A tyrosine at the end of a helix is the landmark of this site on D-mannonate dehydratase from Clostridium beijerinckii, and both chains of the starting antibody Fv reach it.

Target sequence: MCNLYVRKIITAITVSDYKTITVYKSKLTDEEKKLINEIASEYRKTITFAFMKDIIFNTNKTILIIE

Starting design: VH: QVQLVQSGAEVKKPGASVKVSCKASGYLFKFFMIHWVRQAPGQGLEWMGYIRLDDSKAEYNQKFKDRVTMTRDTSTSTVYMELSSLRSEDTAVYYCARSVTIPDFANYWGQGTLVTVSS VL: DVVMTQSPLSLPVTLGQPASISCRSSQSLLDDNGYNFLHWFQQRPGQSPRRLIYKTSKRFSGVPDRFSGSGSGTDFTLKISRVEAEDVGVYYCSQSLDDTVTFGGGTKVEIK

Modelled complex:
């Protein structure tokens, strides 16, 4: 595997039922972000690219955060 | 934009081998898997196997295991499927198709390569 | 080996009418997390196949709302609520639960 973080994200997009997936921007190259967005678009999902210091509280089951 | 461009049509005699190429334009080539699926005239789709592009590990449909070999060349972003000991039943259109994971099967398909096996 | 059986083999339909295609697997396609790994593909005349539906009922981007899927375990259905001329072609179900892929035999949809 070239990047385990990217593979984890793609698995979440293709397998889970979450509509919104939040991932950490600092762990990704520009090409990896592009691939993630392309696949998410095909699966009709929304990706949020967050900074590590901008912690997003997931207080419900509508957003999946990939660490 | 992702494109899978396959080599041109081939005519072969029984007993020969054929090697079909699939050039996968785009980025992150080694991240993907390439599946091969064939379709005999007037018939349905038949999965032949896949190759992982990061390590060249392949899984083959048991029907073809003794006759099929899948390889890749990362420097040219090209995947190859070779089928040996051809017989008339192998006449088909051969497709390559890209996936990220097995559940994400076939998000992009090549245009197909007709292989005709005749005397 | 998972065997995928489709019916009917041929489905002539009047334009604007519904169509229903059945797919049955020899084994349950339900994974440990409750997802059914059953997918649908469309192949229009002279074209490569394209994806329609994943995990039984989820449409891919660009797939019209008239396509819907249902079922669980071993019995699955693809429905087209109002068949249009562009829907002519062969429809395949497939499974991807194990490390292999298996297709159904196909159902030819045509306008009568």
């Amino acid at each position: 595997m070239c990047n385990l973080y990217v593979r984890k994200i793609i698995t979440a997009i293709t397998v889970s039922d979450y509509k919104t997936i939040t991932v950490y921007k600092s762990k990704l190259t520009d090409e990896e972000k592009k691939l993630i967005n392309e696949i998410a678009s095909e699966y009709r999902k929304t990706i949020t690219f967050a900074f590590m210091k901008d912690i997003i509280f997931n207080t419900n089951k509508t957003i999946l955060i990939i660490e | 934009q992702v494109q899978l461009v396959q080599s041109g049509a081939e005519v072969k005699k029984p007993g020969a081998s054929v090697k079909v190429s699939c050039k996968a334009s785009g980025y992150l080539f080694k991240f993907f898997m390439i599946h091969w699926v064939r379709q005999a005239p007037g018939q349905g789709l038949e999965w032949m196997g896949y190759i992982r592009l990061d390590d060249s590990k392949a899984e083959y449909n048991q029907k073809f295991k003794d006759r099929v070999t899948m390889t890749r060349d990362t420097s040219t972003s090209t995947v190859y499927m070779e089928l040996s000991s051809l017989r008339s039943e192998d006449t088909a259109v051969y497709y390559c198709a890209r996936s990220v994971t097995i559940p994400d099967f076939a998000n992009y398909w090549g245009q197909g390569t007709l292989v005709t096996v005749s005397s | 080996d998972v065997v995928m059986t489709q019916s009917p083999l041929s489905l002539p339909v009047t334009l604007g009418q519904p169509a229903s295609i059945s797919c049955r697997s020899s084994q349950s396609l339900l994974d440990d997390n409750g997802y059914n790994f059953l997918h649908w593909f469309q192949q229009r005349p002279g074209q490569s196949p394209r994806r329609l539906i994943y995990k039984t009922s989820k449409r891919f981007s660009g797939v019209p709302d008239r396509f819907s899927g249902s079922g669980s375990g071993t019995d699955f259905t693809l429905k087209i609520s109002r068949v249009e001329a562009e829907d002519v072609g062969v429809y395949y179900c497939s499974q991807s639960l194990d490390d292999t892929v298996t297709f159904g035999g196909g159902t030819k949809v045509e306008i009568k």

Every structure and binding outcome here is a computed prediction, with no measurement behind it. Binder residues carry H: or L: for the heavy or light chain, numbered sequentially along each, while target residues, such as that tyrosine, Tyr43, have no prefix. The reference is the best design so far, initially the starting one.

## Trial 1: L:Tyr54Ser and L:Phe60Arg

Framework residue L:Tyr54 and CDR-L2 residue L:Phe60 both lie against Tyr43, and L:Tyr54 hydrogen-bonds to its backbone. The model says that substituting serine and arginine weakens the interface. No reliable pose emerges. Stripping aromatic cover from Tyr43 is a plausible cause, though neither substitution is isolated.

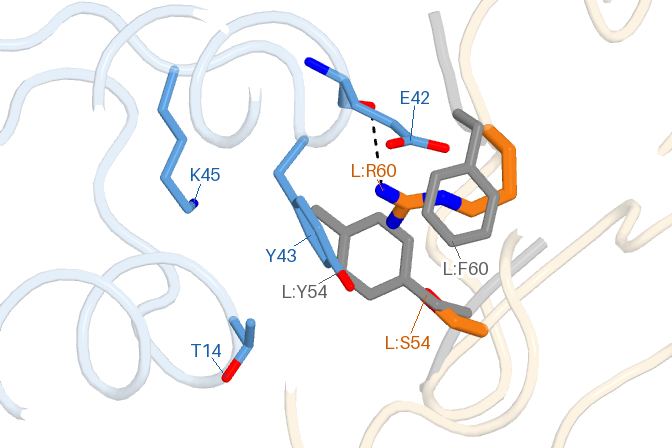
L:Tyr54Ser and L:Phe60Arg near Glu42 and Tyr43, with old side chains gray, new ones orange and target residues blue. These views use one predicted model apiece and draw its polar contacts as dashes; the text follows the consensus of the predictions, so the two can differ.

## Trial 2: H:Val100Pro and H:Thr101Ala

In CDR-H3, H:Val100 rests on Ile10 and bonds to Arg7 through its backbone, while H:Thr101 grazes Thr11 and Thr14. The binder bearing proline and alanine is predicted to stick about as well as the reference, which stays. Both new residues touch the target only lightly, and new light-chain hydrogen bonds to Asp17 and Arg44 may compensate.

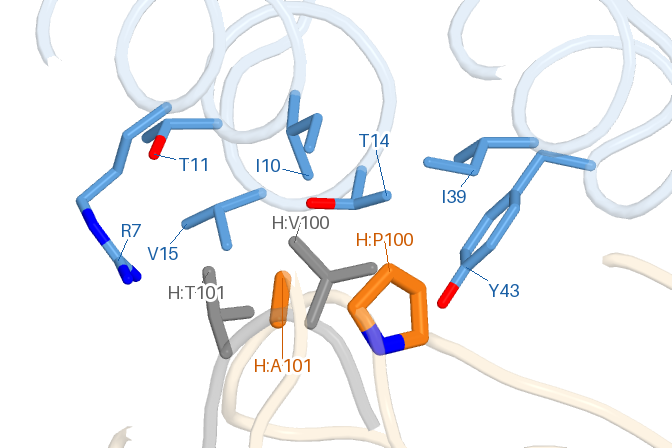
H:Val100Pro and H:Thr101Ala beside Arg7, Ile10 and Thr14.

## Trial 3: H:Tyr27Ser and L:Tyr35Thr

H:Tyr27 in CDR-H1 lies along Glu31, Lys34, Leu35 and Glu38, hydrogen-bonding to Glu38 and the Leu35 backbone. L:Tyr35 in CDR-L1 covers Val15 and Asp17. After both substitutions, the binder is expected to bind far more loosely. Its placement is uncertain, but the short side chains probably cannot span the surfaces the rings cover.

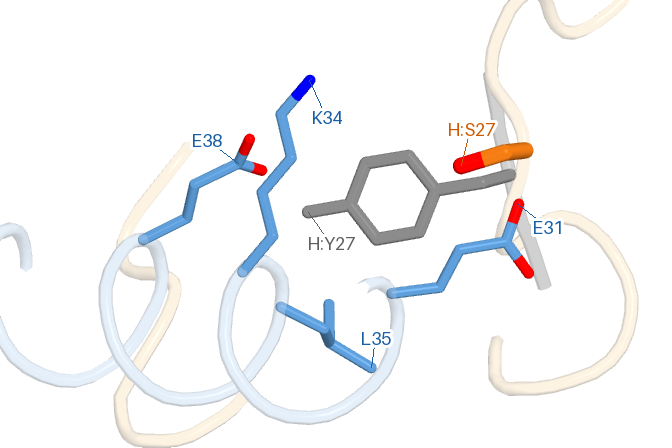
H:Tyr27Ser, laid onto the reference pose, with Glu31, Lys34, Leu35 and Glu38.

## Trial 4: L:Phe60Tyr and L:Ser61Gly

L:Phe60 contacts Tyr43, and L:Ser61 sits against Glu42 with a backbone-to-backbone hydrogen bond. Predicted affinity for this pair is compromised. No dependable pose shows why, and either the added hydroxyl or glycine's flexibility could be responsible.

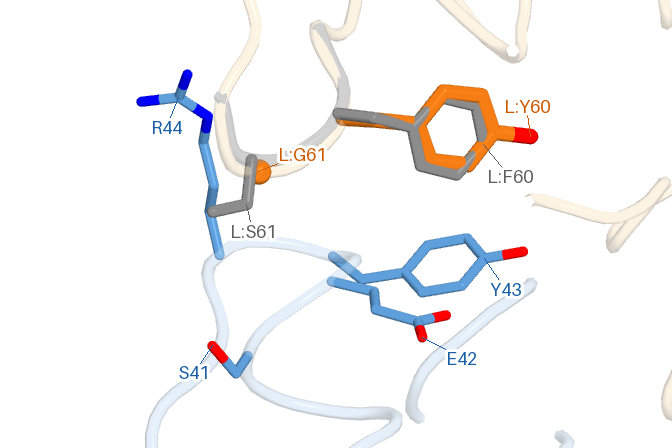
L:Phe60Tyr and L:Ser61Gly near Glu42, Tyr43 and Arg44.

## Trial 5: H:Leu28Asn and L:Tyr54Trp

H:Leu28 in CDR-H1 meets Glu31, Glu32 and Leu35, while L:Tyr54 holds Tyr43. The model has these substitutions weakening the interface, and it cannot place the binder with confidence. Asparagine may be too polar for Leu35, or tryptophan too bulky beside Tyr43.

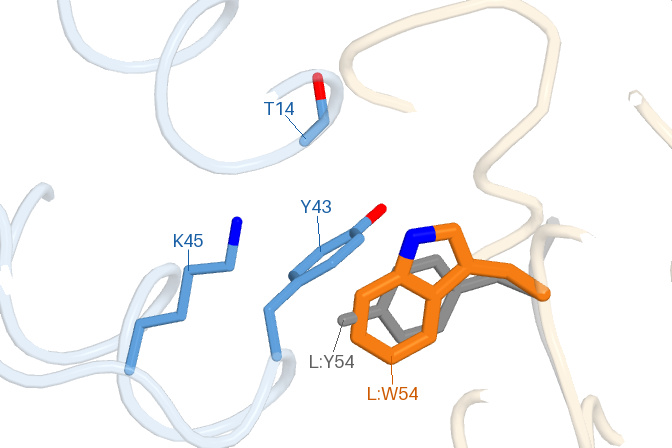
L:Tyr54Trp with Thr14, Tyr43 and Lys45.

## Trial 6: H:Met33Tyr and L:Phe60Leu

H:Met33 in CDR-H1 has no lasting contact with the target, and L:Phe60 leans on Tyr43. The binder bearing tyrosine and leucine is predicted to stick far better, and becomes the reference.

L:Leu60 keeps the Tyr43 contact, and H:Tyr33 just brushes Arg7. Glu42 gains a hydrogen bond from H:Asn107 and packing from H:Tyr108 but loses its salt bridge with L:Arg51, while H:Pro103 leaves Val15. The pair may seat CDR-H3 better against Glu42, though the credit cannot be divided.

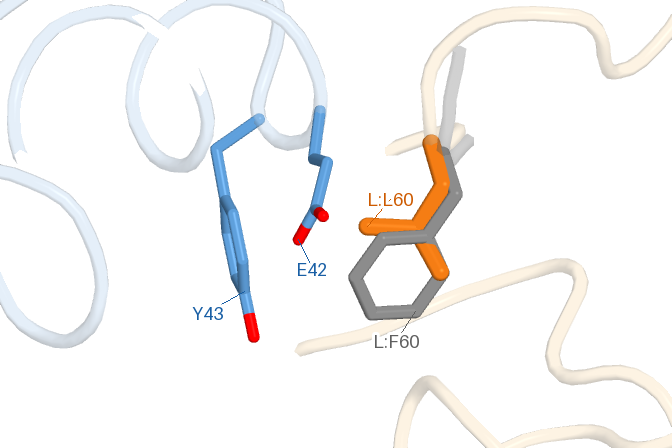
L:Phe60Leu beside Glu42 and Tyr43.

## Trial 7: H:Tyr33Arg and H:Val100Pro

H:Tyr33 skims Arg7, and H:Val100 bonds to that arginine while contacting Ile10 and Ile39. After these substitutions, modelled binding is far looser. H:Arg33 finds no steady partner, H:Pro100 meets Ile10 and Thr14, and H:Tyr27 loses its bond to Glu38. Since proline is tolerated in trial 2, a positive charge near Arg7 is the likelier culprit, although the backgrounds differ.

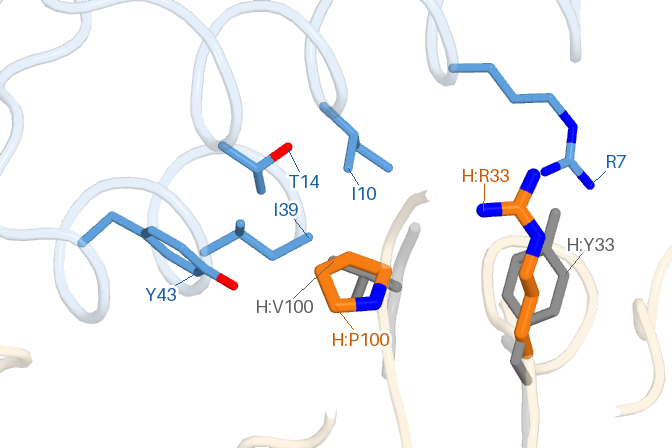
H:Tyr33Arg and H:Val100Pro with Arg7, Ile10, Thr14 and Ile39.

## Trial 8: L:Tyr54Val

Valine replaces the tyrosine that both lies against Tyr43 and bonds to its backbone. Computed affinity is compromised. Valine still touches Tyr43, but its side chain cannot hydrogen-bond, and H:Tyr108 lets go of Glu42. These losses apparently outweigh the restored salt bridge between L:Arg51 and Glu42.

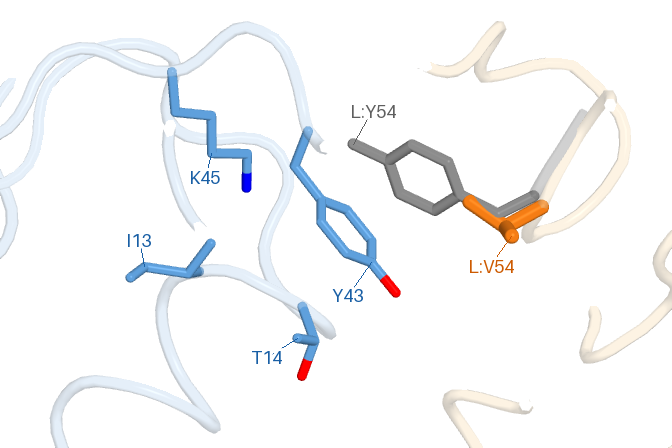
L:Tyr54Val among Ile13, Thr14, Tyr43 and Lys45.

## Trial 9: H:Phe31Val and L:Lys55Asn

H:Phe31 in CDR-H1 nestles among Cys2, Val6, Arg7, Ile10 and Leu35. L:Lys55 in CDR-L2 forms a salt bridge with Asp17 and bonds to the Val15 and Ser16 backbone. The model says the pair greatly weakens the interface. Valine retains only Cys2, and asparagine scarcely reaches Asp17, so lost packing, lost charge pairing or both may be to blame.

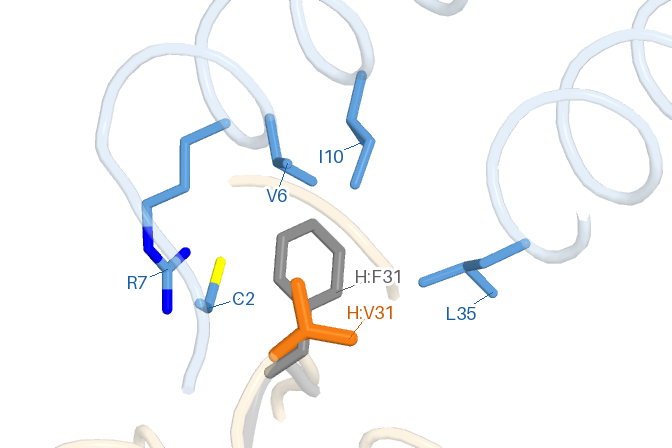
H:Phe31Val with Cys2, Val6, Arg7, Ile10 and Leu35.

## Trial 10: H:Val100Gly

This substitution removes the side chain that meets Ile10 and Ile39. The binder bearing it is predicted to stick worse than the reference. Glycine only grazes Ile10, the backbone bond to Arg7 disappears, and H:Phe31 loses packing against Arg7 and Ile10. The isoleucines seem to need some nonpolar bulk opposite them, which valine or proline can supply.

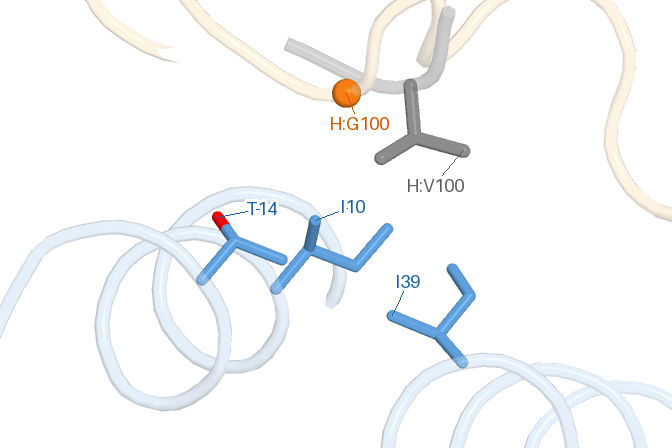
H:Val100Gly facing Ile10, Thr14 and Ile39.

## Trial 11: L:Tyr54Leu

Leucine takes the place of the ring that packs against Tyr43 and bonds to its backbone. After this substitution, the binder is expected to bind far more loosely. As with valine, the Tyr43 contact survives without the hydrogen bond. H:Asp104 also leaves Thr14, and L:Lys55 trades its Ser16 bond for one to Thr14. Hydrophobic contact alone appears insufficient here.

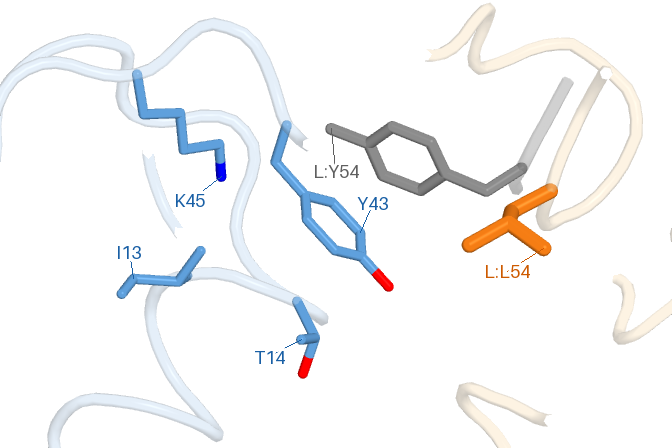
L:Tyr54Leu among Ile13, Thr14, Tyr43 and Lys45.

## Trial 12: L:Arg59Tyr

L:Arg59 in CDR-L2 sits close to another positive charge, Arg44. Predicted affinity with tyrosine is severely compromised. Yet the ring packs against Arg44, which also gains hydrogen bonds from the L:Leu60 and L:Val63 backbones. The contacts do not explain this result.

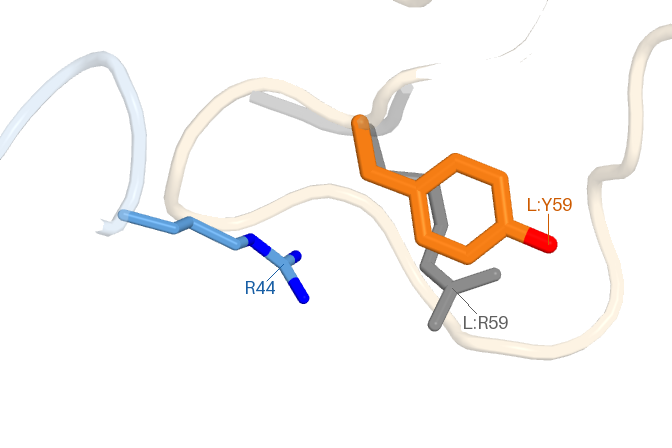
L:Arg59Tyr next to Arg44.

## Trial 13: H:Thr101Val

H:Thr101 lightly touches Ile10, Thr11 and Thr14, and valine exchanges its hydroxyl for a methyl. The model says this sharply weakens the interface. Valine settles on Thr14, but hydrogen bonds from H:Asp104 to Tyr43 and from L:Lys55 to Ser16 vanish. Alanine also lacks the hydroxyl and is tolerated in trial 2, so the trouble may be added nonpolar bulk shifting the loop.

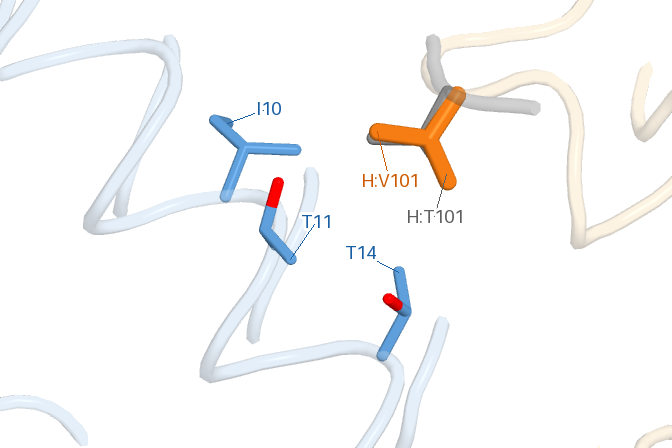
H:Thr101Val beside Ile10, Thr11 and Thr14.

## Trial 14: H:Asp104Tyr

H:Asp104 in CDR-H3 contacts Thr14 and hydrogen-bonds to Tyr43. The binder bearing tyrosine is computed to stick worse than the reference. The ring extends to Val15, but the Tyr43 bond goes and H:Tyr108 loses Glu42. Extra surface seems a poor trade for these polar links.

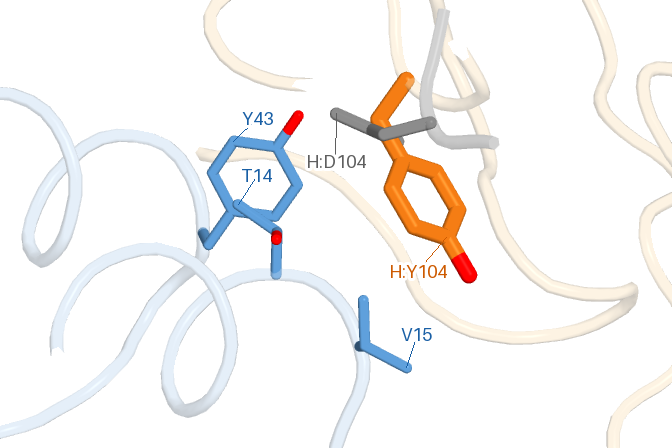
H:Asp104Tyr with Thr14, Val15 and Tyr43.

## Trial 15: H:Phe31Tyr

This substitution adds a hydroxyl to the ring lodged among Cys2, Val6, Arg7, Ile10 and Leu35. Afterwards the binder is predicted to bind tighter, and it becomes the reference. Tyrosine keeps those contacts except Ile10, and adds hydrogen bonds to Glu32 and the Asn3 backbone. The gain probably comes from reaching polar partners at the rim of a largely nonpolar patch.

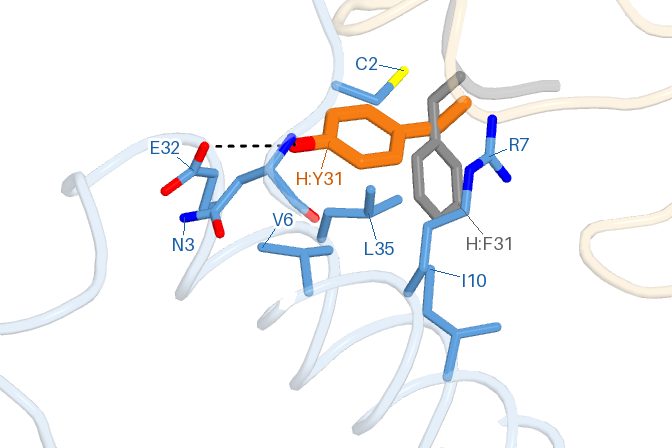
H:Phe31Tyr with Asn3, Val6, Arg7, Glu32 and Leu35.

## Trial 16: H:Thr101Gln and H:Asn107Arg

H:Thr101 now rests on Ile10 and hydrogen-bonds to Thr14, while H:Asn107, also in CDR-H3, bonds to Glu42 and Tyr43. Modelled affinity for the pair is compromised. Glutamine bonds to Thr11 instead, arginine forms a salt bridge with Glu42 but gives up Tyr43, and the light chain loses contacts at Val15 and Ser16. Either longer side chain may be nudging the binder out of position.

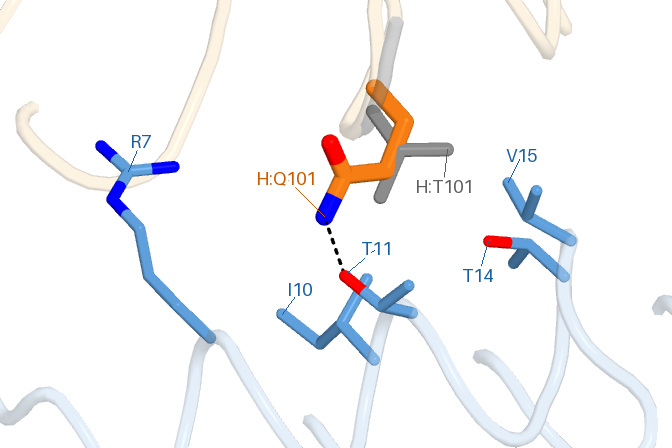
H:Thr101Gln near Ile10, Thr11 and Thr14.

## Trial 17: H:Phe32Leu

H:Phe32 in CDR-H1 lies against Leu35. The model says leucine leaves the interface about as strong, and the reference stays. Leucine makes no steady contact and H:Tyr27 loses its hold on Leu35 and its bond to Glu38, perhaps offset by a new salt bridge between H:Arg98 and Glu42.

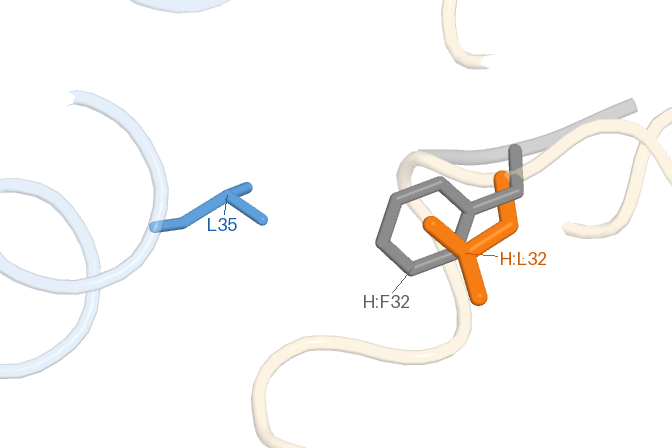
H:Phe32Leu beside Leu35.

## The best design and what the target favors

The best design carries H:Met33Tyr and L:Phe60Leu from trial 6 and H:Phe31Tyr from trial 15. It is predicted to bind far better than the start, with moderate confidence in the modelled interface.

Final design: VH: QVQLVQSGAEVKKPGASVKVSCKASGYLFKYFYIHWVRQAPGQGLEWMGYIRLDDSKAEYNQKFKDRVTMTRDTSTSTVYMELSSLRSEDTAVYYCARSVTIPDFANYWGQGTLVTVSS VL: DVVMTQSPLSLPVTLGQPASISCRSSQSLLDDNGYNFLHWFQQRPGQSPRRLIYKTSKRLSGVPDRFSGSGSGTDFTLKISRVEAEDVGVYYCSQSLDDTVTFGGGTKVEIK

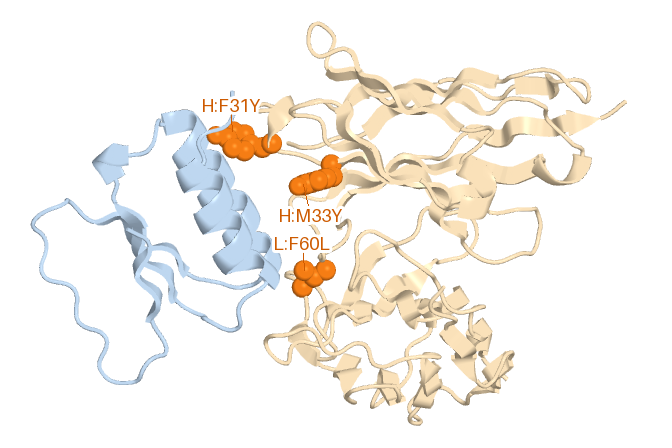
The final complex, with the target pale blue, the binder pale orange and the substituted side chains as orange spheres.

Around Glu42 and Tyr43, the predictions favor packing combined with hydrogen bonds: tyrosine at L:54, leucine at L:60 (tested together with H:Tyr33), and short polar residues at H:104 and H:107. Near Val6 and Leu35 they favor a hydroxyl-bearing ring at H:31. Opposite Ile10 they favor nonpolar bulk at H:100, with threonine beside it. H:Tyr27, H:Leu28, L:Tyr35, L:Ser61 and the positive L:Lys55 facing Asp17 look worth keeping, though that evidence comes from paired substitutions, while H:32 accepts leucine.

The predictions disfavor aliphatic replacements for L:Tyr54, glycine at H:100, valine at H:101, tyrosine at H:104 or L:59, and possibly arginine at H:33. Added contact alone is a poor guide to predicted affinity here, especially when it costs a hydrogen bond to Tyr43.